# Nanobody edits against an alphaproteobacterial histidine kinase

Target, a histidine kinase from Alphaproteobacteria (possibly a single domain of it): MIDWARIAELQQDIGAEDFAELTALFLEEVEGVLDTLSDTARPEALAEQFHFLKGSALNIGFRRLAELCALAEHVAISGQPCGAPIARLRKAYAESKALFLSSEGRRALAG

Starting nanobody, numbered sequentially along the chain: QVQLQESGGGLVQAGDSLRLSCTTSGSTRLILSHGWFRQAPGEEREFGASITSDGRTDYADSVKGRFTISRDNAKNTVYLQMNSLKAEDTAVYYCAAGMVGGLRSSDEYPYWGQGTQVTVSS

Computed backbone of the complex, before any changes:
Amino acid sequence: MIDWARIAELQQDIGAEDFAELTALFLEEVEGVLDTLSDTARPEALAEQFHFLKGSALNIGFRRLAELCALAEHVAISGQPCGAPIARLRKAYAESKALFLSSEGRRALAG
Amino acid sequence: QVQLQESGGGLVQAGDSLRLSCTTSGSTRLILSHGWFRQAPGEEREFGASITSDGRTDYADSVKGRFTISRDNAKNTVYLQMNSLKAEDTAVYYCAAGMVGGLRSSDEYPYWGQGTQVTVSS
Repeated sequence: MIDWARIAELQQDIGAEDFAELTALFLEEVEGVLDTLSDTARPEALAEQFHFLKGSALNIGFRRLAELCALAEHVAISGQPCGAPIARLRKAYAESKALFLSSEGRRALAG
Repeated sequence: QVQLQESGGGLVQAGDSLRLSCTTSGSTRLILSHGWFRQAPGEEREFGASITSDGRTDYADSVKGRFTISRDNAKNTVYLQMNSLKAEDTAVYYCAAGMVGGLRSSDEYPYWGQGTQVTVSS
């Protein structure tokens, strides 16, 4: 689900003081795109959105979300319906965010 | 939101130089690295160069020694100085950005510009 080693590297690169603020801002950007996903959008637009979400997930260490976004991008490029892919990646995002914000996540990063 | 805009592309002759610019606007604090990628017709997007916010650089072997990536933090702009251009350098050049830097994979950059055409005639 989560790549905690990647998250720890990100915290070291950003600095502990800024980590919470910058990751919150980053997740707001991700949520903005997630909220606009529509299975009636053009395949090219969906593919661009899934590519953004994939890169974002890799940056923040949401490993499962990144896998699902890669699959969704392939589905969109192939011209296939994206409703189920969208639903799956929205659910994976919610689960990943909850784990990221959990007390277990905070303990792992506080180190 | 983060937006990237490339500029500086054009038509030049082999041996000439060009400088590309990539200006970042919006939530610029989210950006810890930039990369330049290029794509010739019918080919996959290829890594060219990258620079991190702390100034670490990386170059593809095909451009090393001819291209220089640099940054101006006050202008939120990254530059690609391209010298000794060859016909093989003809491509659309894309700027990319993300929170994690120094990587060569386009998959790891969430933010992209629309591209600028560079054409090198012999």

All structures and binding changes here are computational predictions, and none is confirmed by measurement.

## CDR3 and the target's H51 to N59 stretch

The first variant applies S106→Y/P110→N to CDR3 of the starting nanobody, the initial reference. Predicted binding is reduced. In the reference, S106 only grazes the target's H51, while P110 rests against target F52, G55, S56 and N59. The variant cannot be placed with confidence, so its contacts are unknown. Replacing a rigid, nonpolar ring with a polar amide may spoil that fit, though the bulky tyrosine could also be responsible.

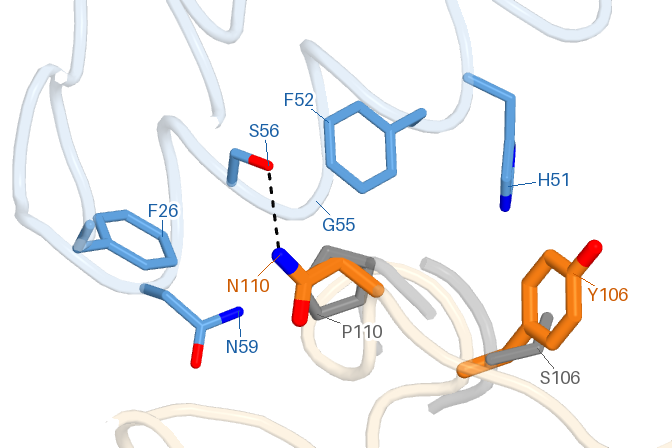
S106→Y/P110→N near target H51, F52, G55, S56 and N59, with old side chains in gray, new ones in orange and target residues in blue. Only one of the repeated predictions is pictured each time, with dashes for its possible hydrogen bonds; a bond that most other predictions lack is treated as absent in the text.

With G98→L/D107→T, also in CDR3, the nanobody is much less likely to bind, by the model. G98 lies at the edge of contact with the target's N59, and D107 lies against target K54 in a salt bridge. No reliable pose emerges for the variant. Threonine has no charge to offer the lysine, and leucine may need more room than the glycine site provides.

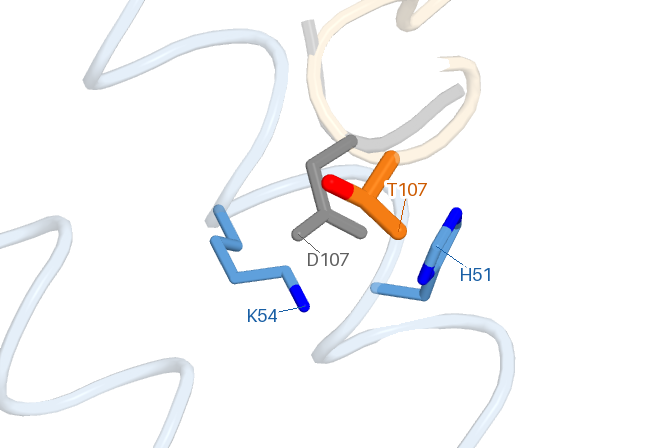
D107→T beside the target's H51 and K54.

G98→R/E108→K puts positive charges into the same loop, and the modelled interface deteriorates sharply. E108 in the reference makes a backbone hydrogen bond to target N59. Lysine could in principle keep such a bond, but the variant's placement is too uncertain to tell. The added charge or the bulk at position 98 may be the problem.

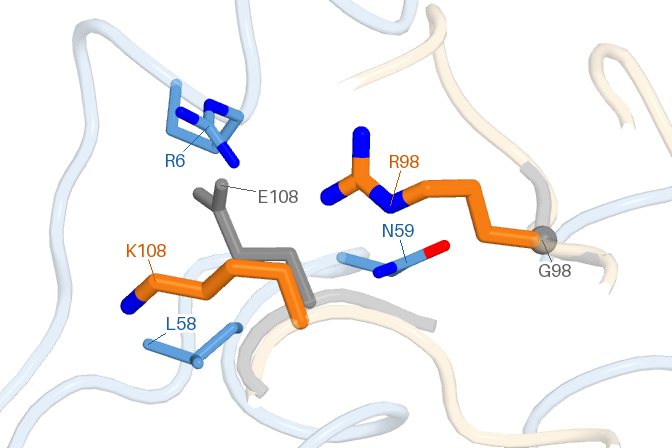
G98→R/E108→K laid onto the earlier design's pose, with target R6, L58 and N59.

## CDR1, CDR3 and the surface around target F26

L30→R/M99→F changes a hydrophobic residue in each of CDR1 and CDR3. Predicted binding is greatly reduced. L30 normally nestles against the target's L22, L25, F26 and E29. M99 covers target L10, F26 and N59 and forms a backbone hydrogen bond with that asparagine. The model finds no dependable pose after the edits. Arginine probably suits this largely nonpolar surface poorly, and a rigid phenyl ring may not follow it as methionine can.

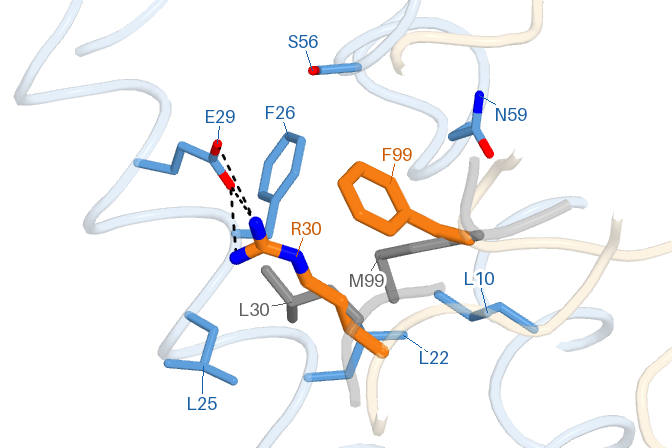
L30→R/M99→F among target L10, L22, L25, F26, E29 and N59.

S27→T/G98→A adds a methyl group in each of those loops, and the modelled interface improves substantially. This variant becomes the reference. The contacts do not explain the gain: T27 gives up serine's hydrogen bond to target E29 and only brushes L25 and E29, while A98 stays as marginal to target N59 as glycine was. The binder's V100 also loses its backbone hydrogen bond to N59. Threonine and alanine allow fewer backbone conformations than the residues they replace, so they may steady the loops, but neither is tested alone.

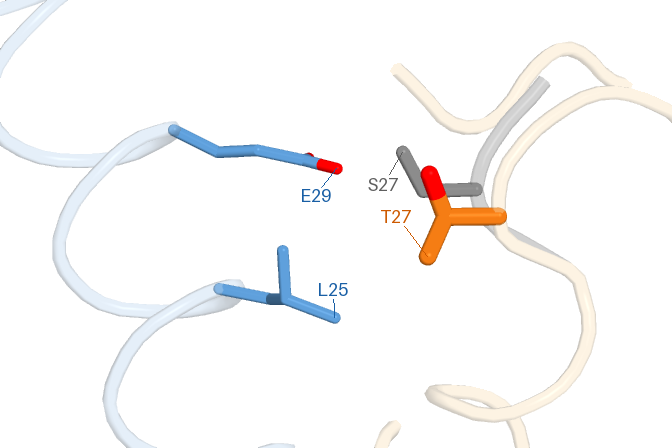
S27→T next to the target's L25 and E29.

The variant L30→F/D107→L is far less likely to bind, by the model. In the current reference, L30 contacts target L22 and F26, and D107 pairs with target K54 while sitting near the like-charged target E73. The edited nanobody has no trustworthy pose. Leucine at 107 would remove any repulsion from E73, but it also removes the salt bridge, and the larger ring at 30 may disturb the hydrophobic fit.

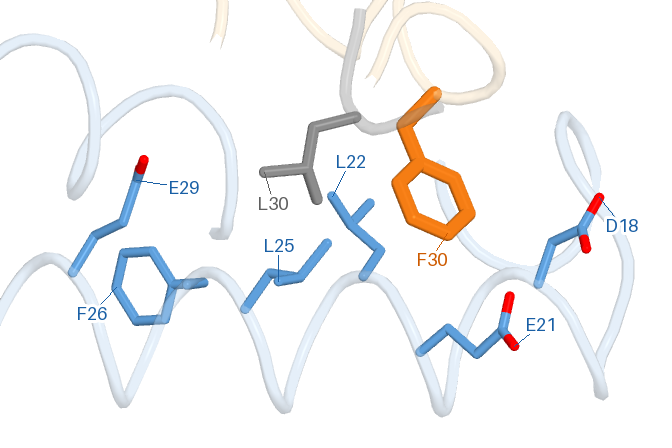
L30→F with target D18, E21, L22, L25, F26 and E29.

## The charged contacts at target E21, K54 and E29

For R29→K/D107→P, predicted binding is markedly reduced. R29 in CDR1 lies on the target's L22 and forms a salt bridge with target E21. Lysine keeps the L22 contact but misses the bridge in this variant. P107 only skims target H51, K54, G55 and L58, with no charge to pair with K54. Ion pairs thus disappear from both loops, which plausibly accounts for the loss.

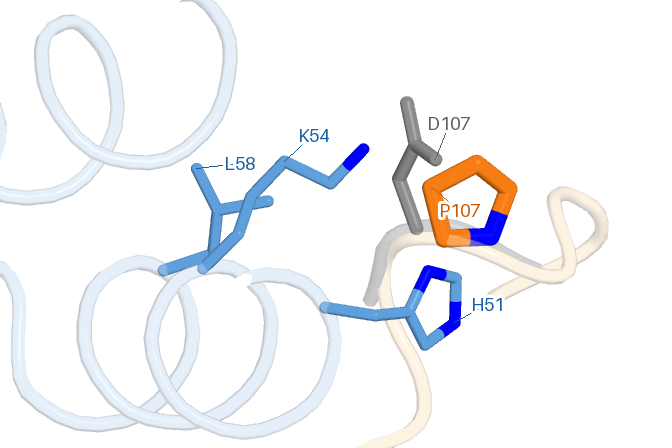
D107→P near target H51, K54 and L58.

The modelled interface deteriorates badly with S106→T/D107→K. S106 in this reference makes a backbone hydrogen bond to target H51, which fades to a slight touch with threonine. K107 replaces the salt bridge with faint contacts and brings a positive charge near target K54. The binder's P110 also leaves target S56. A new backbone hydrogen bond from binder V2 to target E29 apparently cannot compensate.

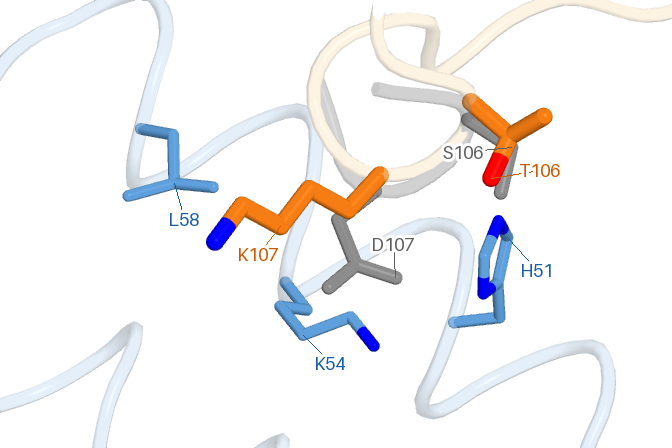
S106→T/D107→K facing the target's H51, K54 and L58.

T27→K/Y111→R leaves the nanobody much less likely to bind, by the model. Y111, at the end of CDR3, lies against target F26 and F52 and hydrogen-bonds to target E29. Arginine keeps F52 and forms a salt bridge with E29, but loses F26. K27 finds no lasting partner. Binder Q1 loses its backbone hydrogen bond to E29, and P110 its contact with target N59. The new ion pair seems a poor exchange for the aromatic packing and these neighboring contacts.

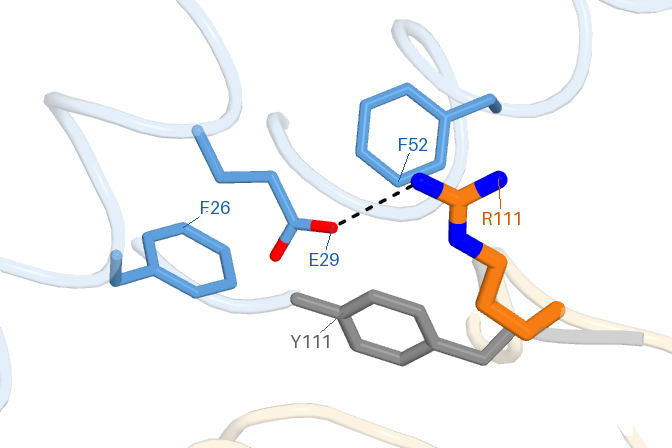
Y111→R among target F26, E29 and F52.

R29→A/L30→T shortens adjacent CDR1 side chains, and predicted binding is strongly reduced. Neither new residue holds on to the target, so the bridge to its E21 and their packing against its L22 and F26 are gone. Binder I31 comes into contact with L22 instead, and Q1 loses its bond to target E29. The loop probably needs longer side chains to reach this helix.

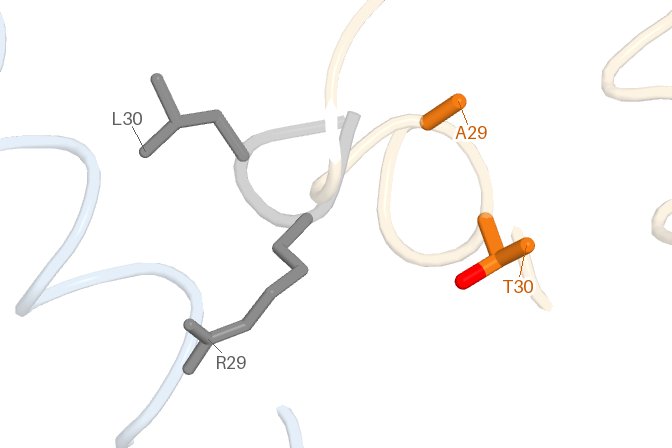
R29→A/L30→T with the old binder laid onto the new pose, and no target residue close enough to be drawn.

With D107→E/Y111→I, the modelled interface deteriorates. Glutamate preserves the salt bridge to target K54 and is no longer close to target E73, though aspartate's packing against K54 is lost. I111 hardly reaches target F52 and has neither the F26 contact nor the hydrogen bond to target E29. The decline is milder than in the other variants at 107, which fits a preference for an acid there, although the accompanying edits differ.

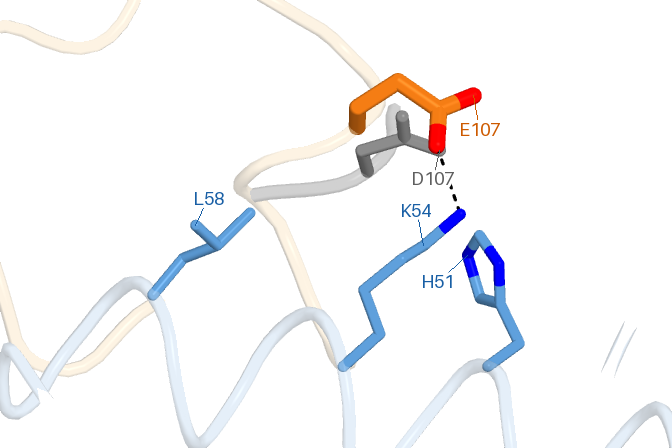
D107→E alongside target H51, K54 and L58.

Predicted binding is reduced by R29→G/E108→D. Glycine gives up the salt bridge to target E21 and retains only glancing contact with target I14 and L22. D108 keeps the backbone hydrogen bond to target N59, and binder M99 gains one to target R6. The missing arginine side chain is the more apparent cause, though the shorter acid may contribute.

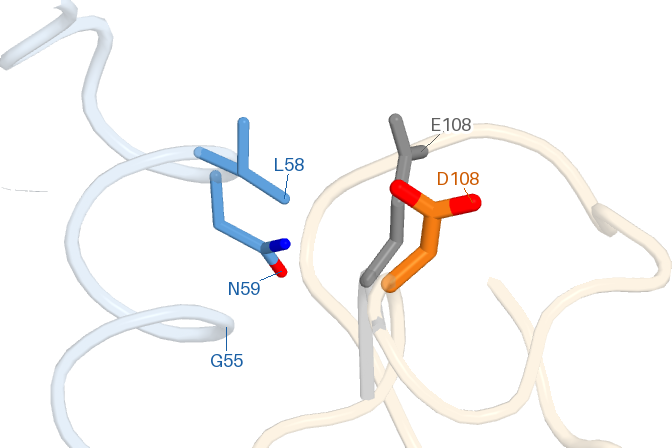
E108→D near the target's G55, L58 and N59.

## Around target L10, D13, F26 and N59

After M99→G/S106→T, the nanobody is far less likely to bind, by the model. G99 keeps the backbone hydrogen bond to target N59 but has no side chain to cover target L10 and F26. T106 again loses the bond to target H51. Binder V100 regains its backbone bond to N59, which suggests that such bonds cannot stand in for methionine's hydrophobic contact.

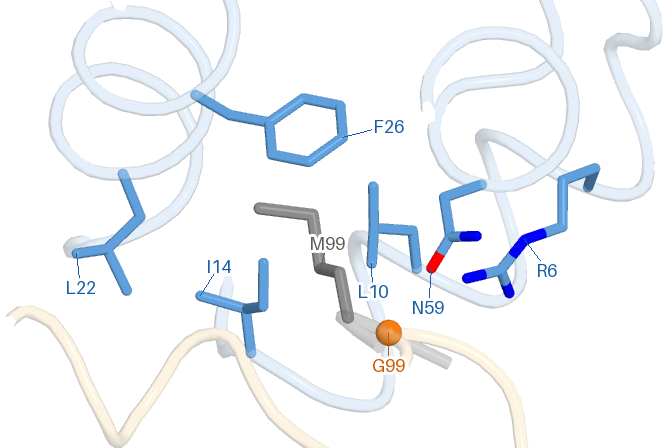
M99→G with target R6, L10, I14, L22, F26 and N59.

L32→I/A98→M makes the modelled interface deteriorate severely. L32 in CDR1 rests on the target's D13, whereas isoleucine leaves it and only grazes target I14. M98 makes fuller contact with target N59 than alanine does, but binder Y111 comes away from target F26. Together with the leucine and arginine variants, this suggests that a large residue at 98 crowds its surroundings.

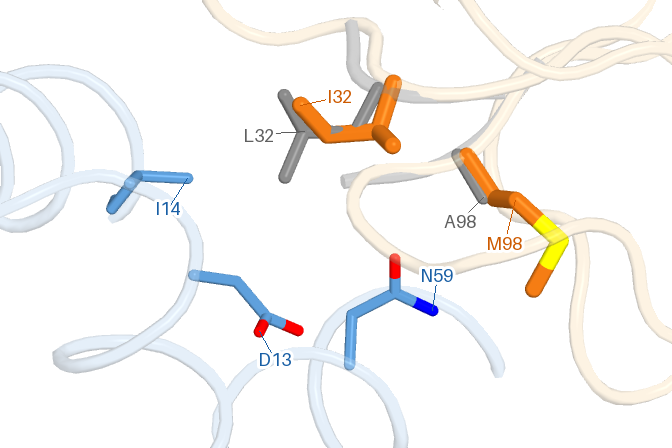
L32→I/A98→M beside target D13, I14 and N59.

Predicted binding is heavily reduced with S106→D/Y111→L. Aspartate loses serine's backbone hydrogen bond to target H51. Leucine still meets target F52, but not F26, and has no hydroxyl for target E29. Like isoleucine, it appears to supply only part of what tyrosine offers at 111.

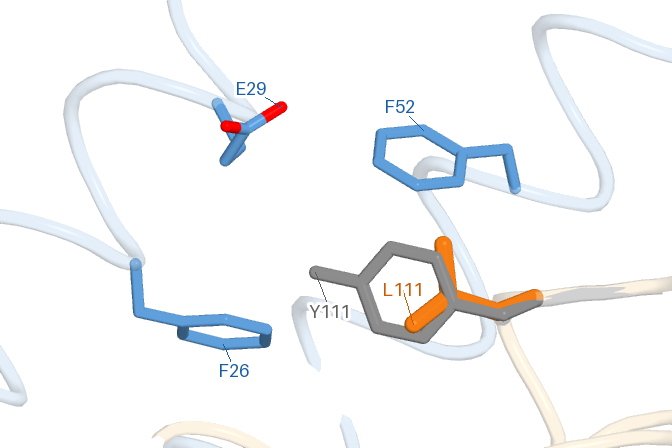
Y111→L among the target's F26, E29 and F52.

## CDR1, CDR3 and the target's L10 to E29 stretch

L30→F/Y109→F makes the nanobody less likely to bind, by the model. The CDR3 edit changes little visibly, as either ring at 109 only brushes target H51. F30 spreads over target D18, E21, L22 and L25 but leaves F26. Elsewhere, binder Q1 loses its bond to target E29, R29 its contact with L22, and M99 its contact with target L10. The larger ring seems to make its contacts at the expense of the surrounding fit.

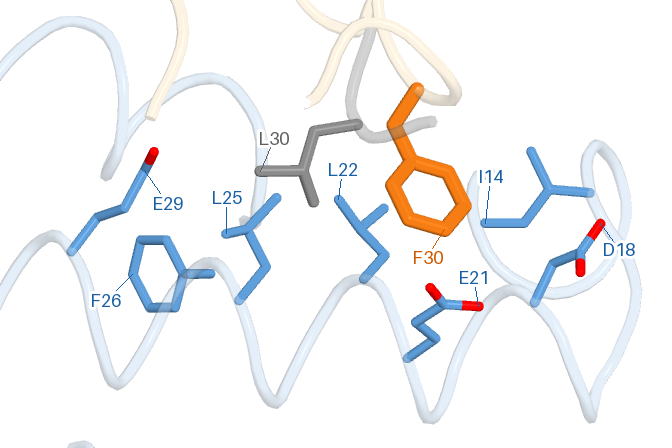
L30→F against target D18, E21, L22, L25 and F26.

With R29→K/L32→F in CDR1, predicted binding is improved, and both edits enter the reference. Here lysine keeps the salt bridge to target E21 as well as the L22 contact. F32 lies on target D13, as leucine did. In CDR3, G101 gains a backbone hydrogen bond to D13, and V100 shifts from target N59 to L10. The aromatic ring may help seat CDR3 against this helix, but the edits' contributions cannot be separated.

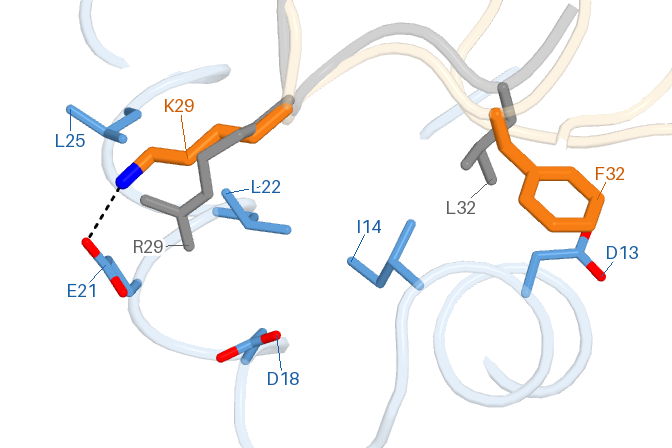
R29→K/L32→F with target D13, I14, E21, L22 and L25.

Changing the same positions by K29→S/F32→N causes the modelled interface to deteriorate. Serine loses the bridge to target E21 and scarcely meets L22. Asparagine makes only slight contact with target D13 and I14, and the bond from binder G101 to D13 disappears. Short polar side chains appear to lack both the reach and the packing surface needed here.

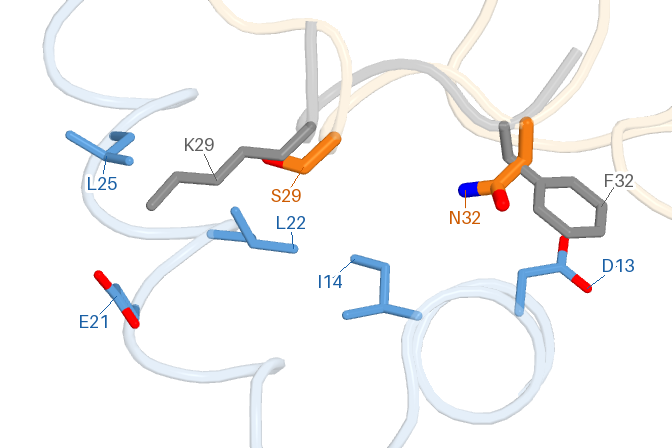
K29→S/F32→N near target D13, I14, E21, L22 and L25.

K29→R/V100→A, made on the reference carrying K29 and F32, is more likely to bind, by the model, and is kept. Arginine holds the same contacts with target E21 and L22 as lysine. V100 had been lying on target R6 and L10, whereas alanine sits against target N59 and forms a backbone hydrogen bond to it. Binder L30 gains contact with target L25 and E29, while P110 loses its packing on N59 and Y111 its packing on E29. The smaller residue at 100 may let CDR3 settle closer to N59, though the returning arginine could also help.

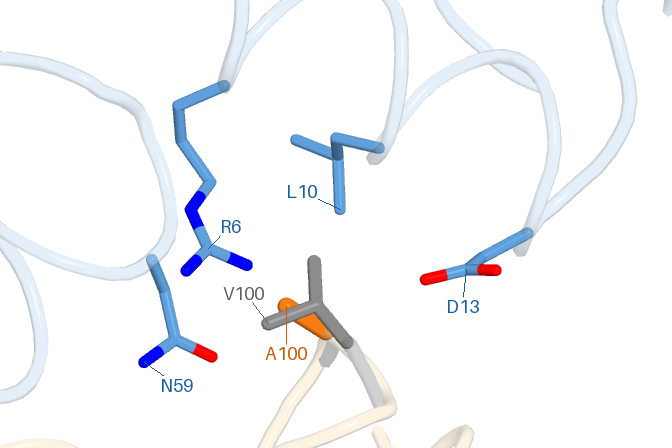
V100→A among the target's R6, L10, D13 and N59.

## What the target wants from a binder

The best design overall carries S27→T/L32→F/G98→A/V100→A, with arginine back at 29. Its predicted binding is greatly improved over the start, and its interface is modelled with confidence.

Final sequence: QVQLQESGGGLVQAGDSLRLSCTTSGTTRLIFSHGWFRQAPGEEREFGASITSDGRTDYADSVKGRFTISRDNAKNTVYLQMNSLKAEDTAVYYCAAAMAGGLRSSDEYPYWGQGTQVTVSS

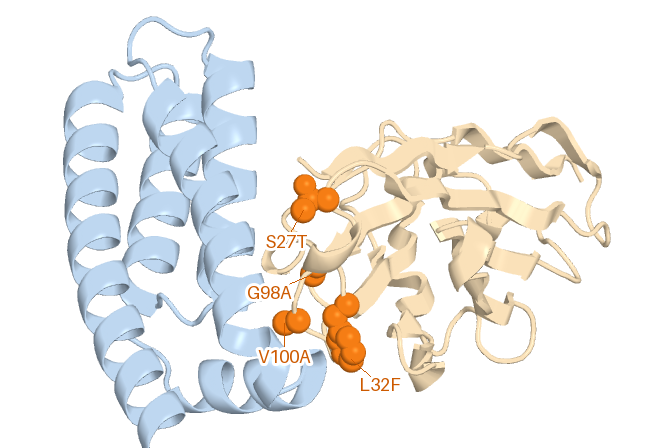
The whole final complex, with the target in pale blue, the binder in pale orange and side chains that differ from the start as orange spheres.

The predictions favor a hydrophobic center built around the target's F26. The binder meets it with leucine at 30, a flexible methionine at 99 that also covers target L10 and I14, and tyrosine at 111, which spans target F26 and F52 and hydrogen-bonds to E29. Proline at 110 extends this surface over target F52, G55 and S56.

Around that center, the model favors complementary charges: arginine or lysine at binder position 29 for target E21, and an acid, preferably aspartate, at 107 for target K54. The final model also pairs binder R56 in CDR2 with target D13, and binder E108 with target R6. Backbone hydrogen bonds tie binder 99, 100 and 108 to target N59, binder G101 to target D13, and the framework's Q1 to target E29. The favored combination has alanine at 98 and 100, threonine at 27, phenylalanine at 32 and serine at 106.

The predictions argue against bulky residues at 98, neutral or positive ones at 107, short ones at 29, and the tested replacements of L30, M99 and Y111, even when these create new contacts. Since every variant pairs edits, the preference at each individual position remains an inference.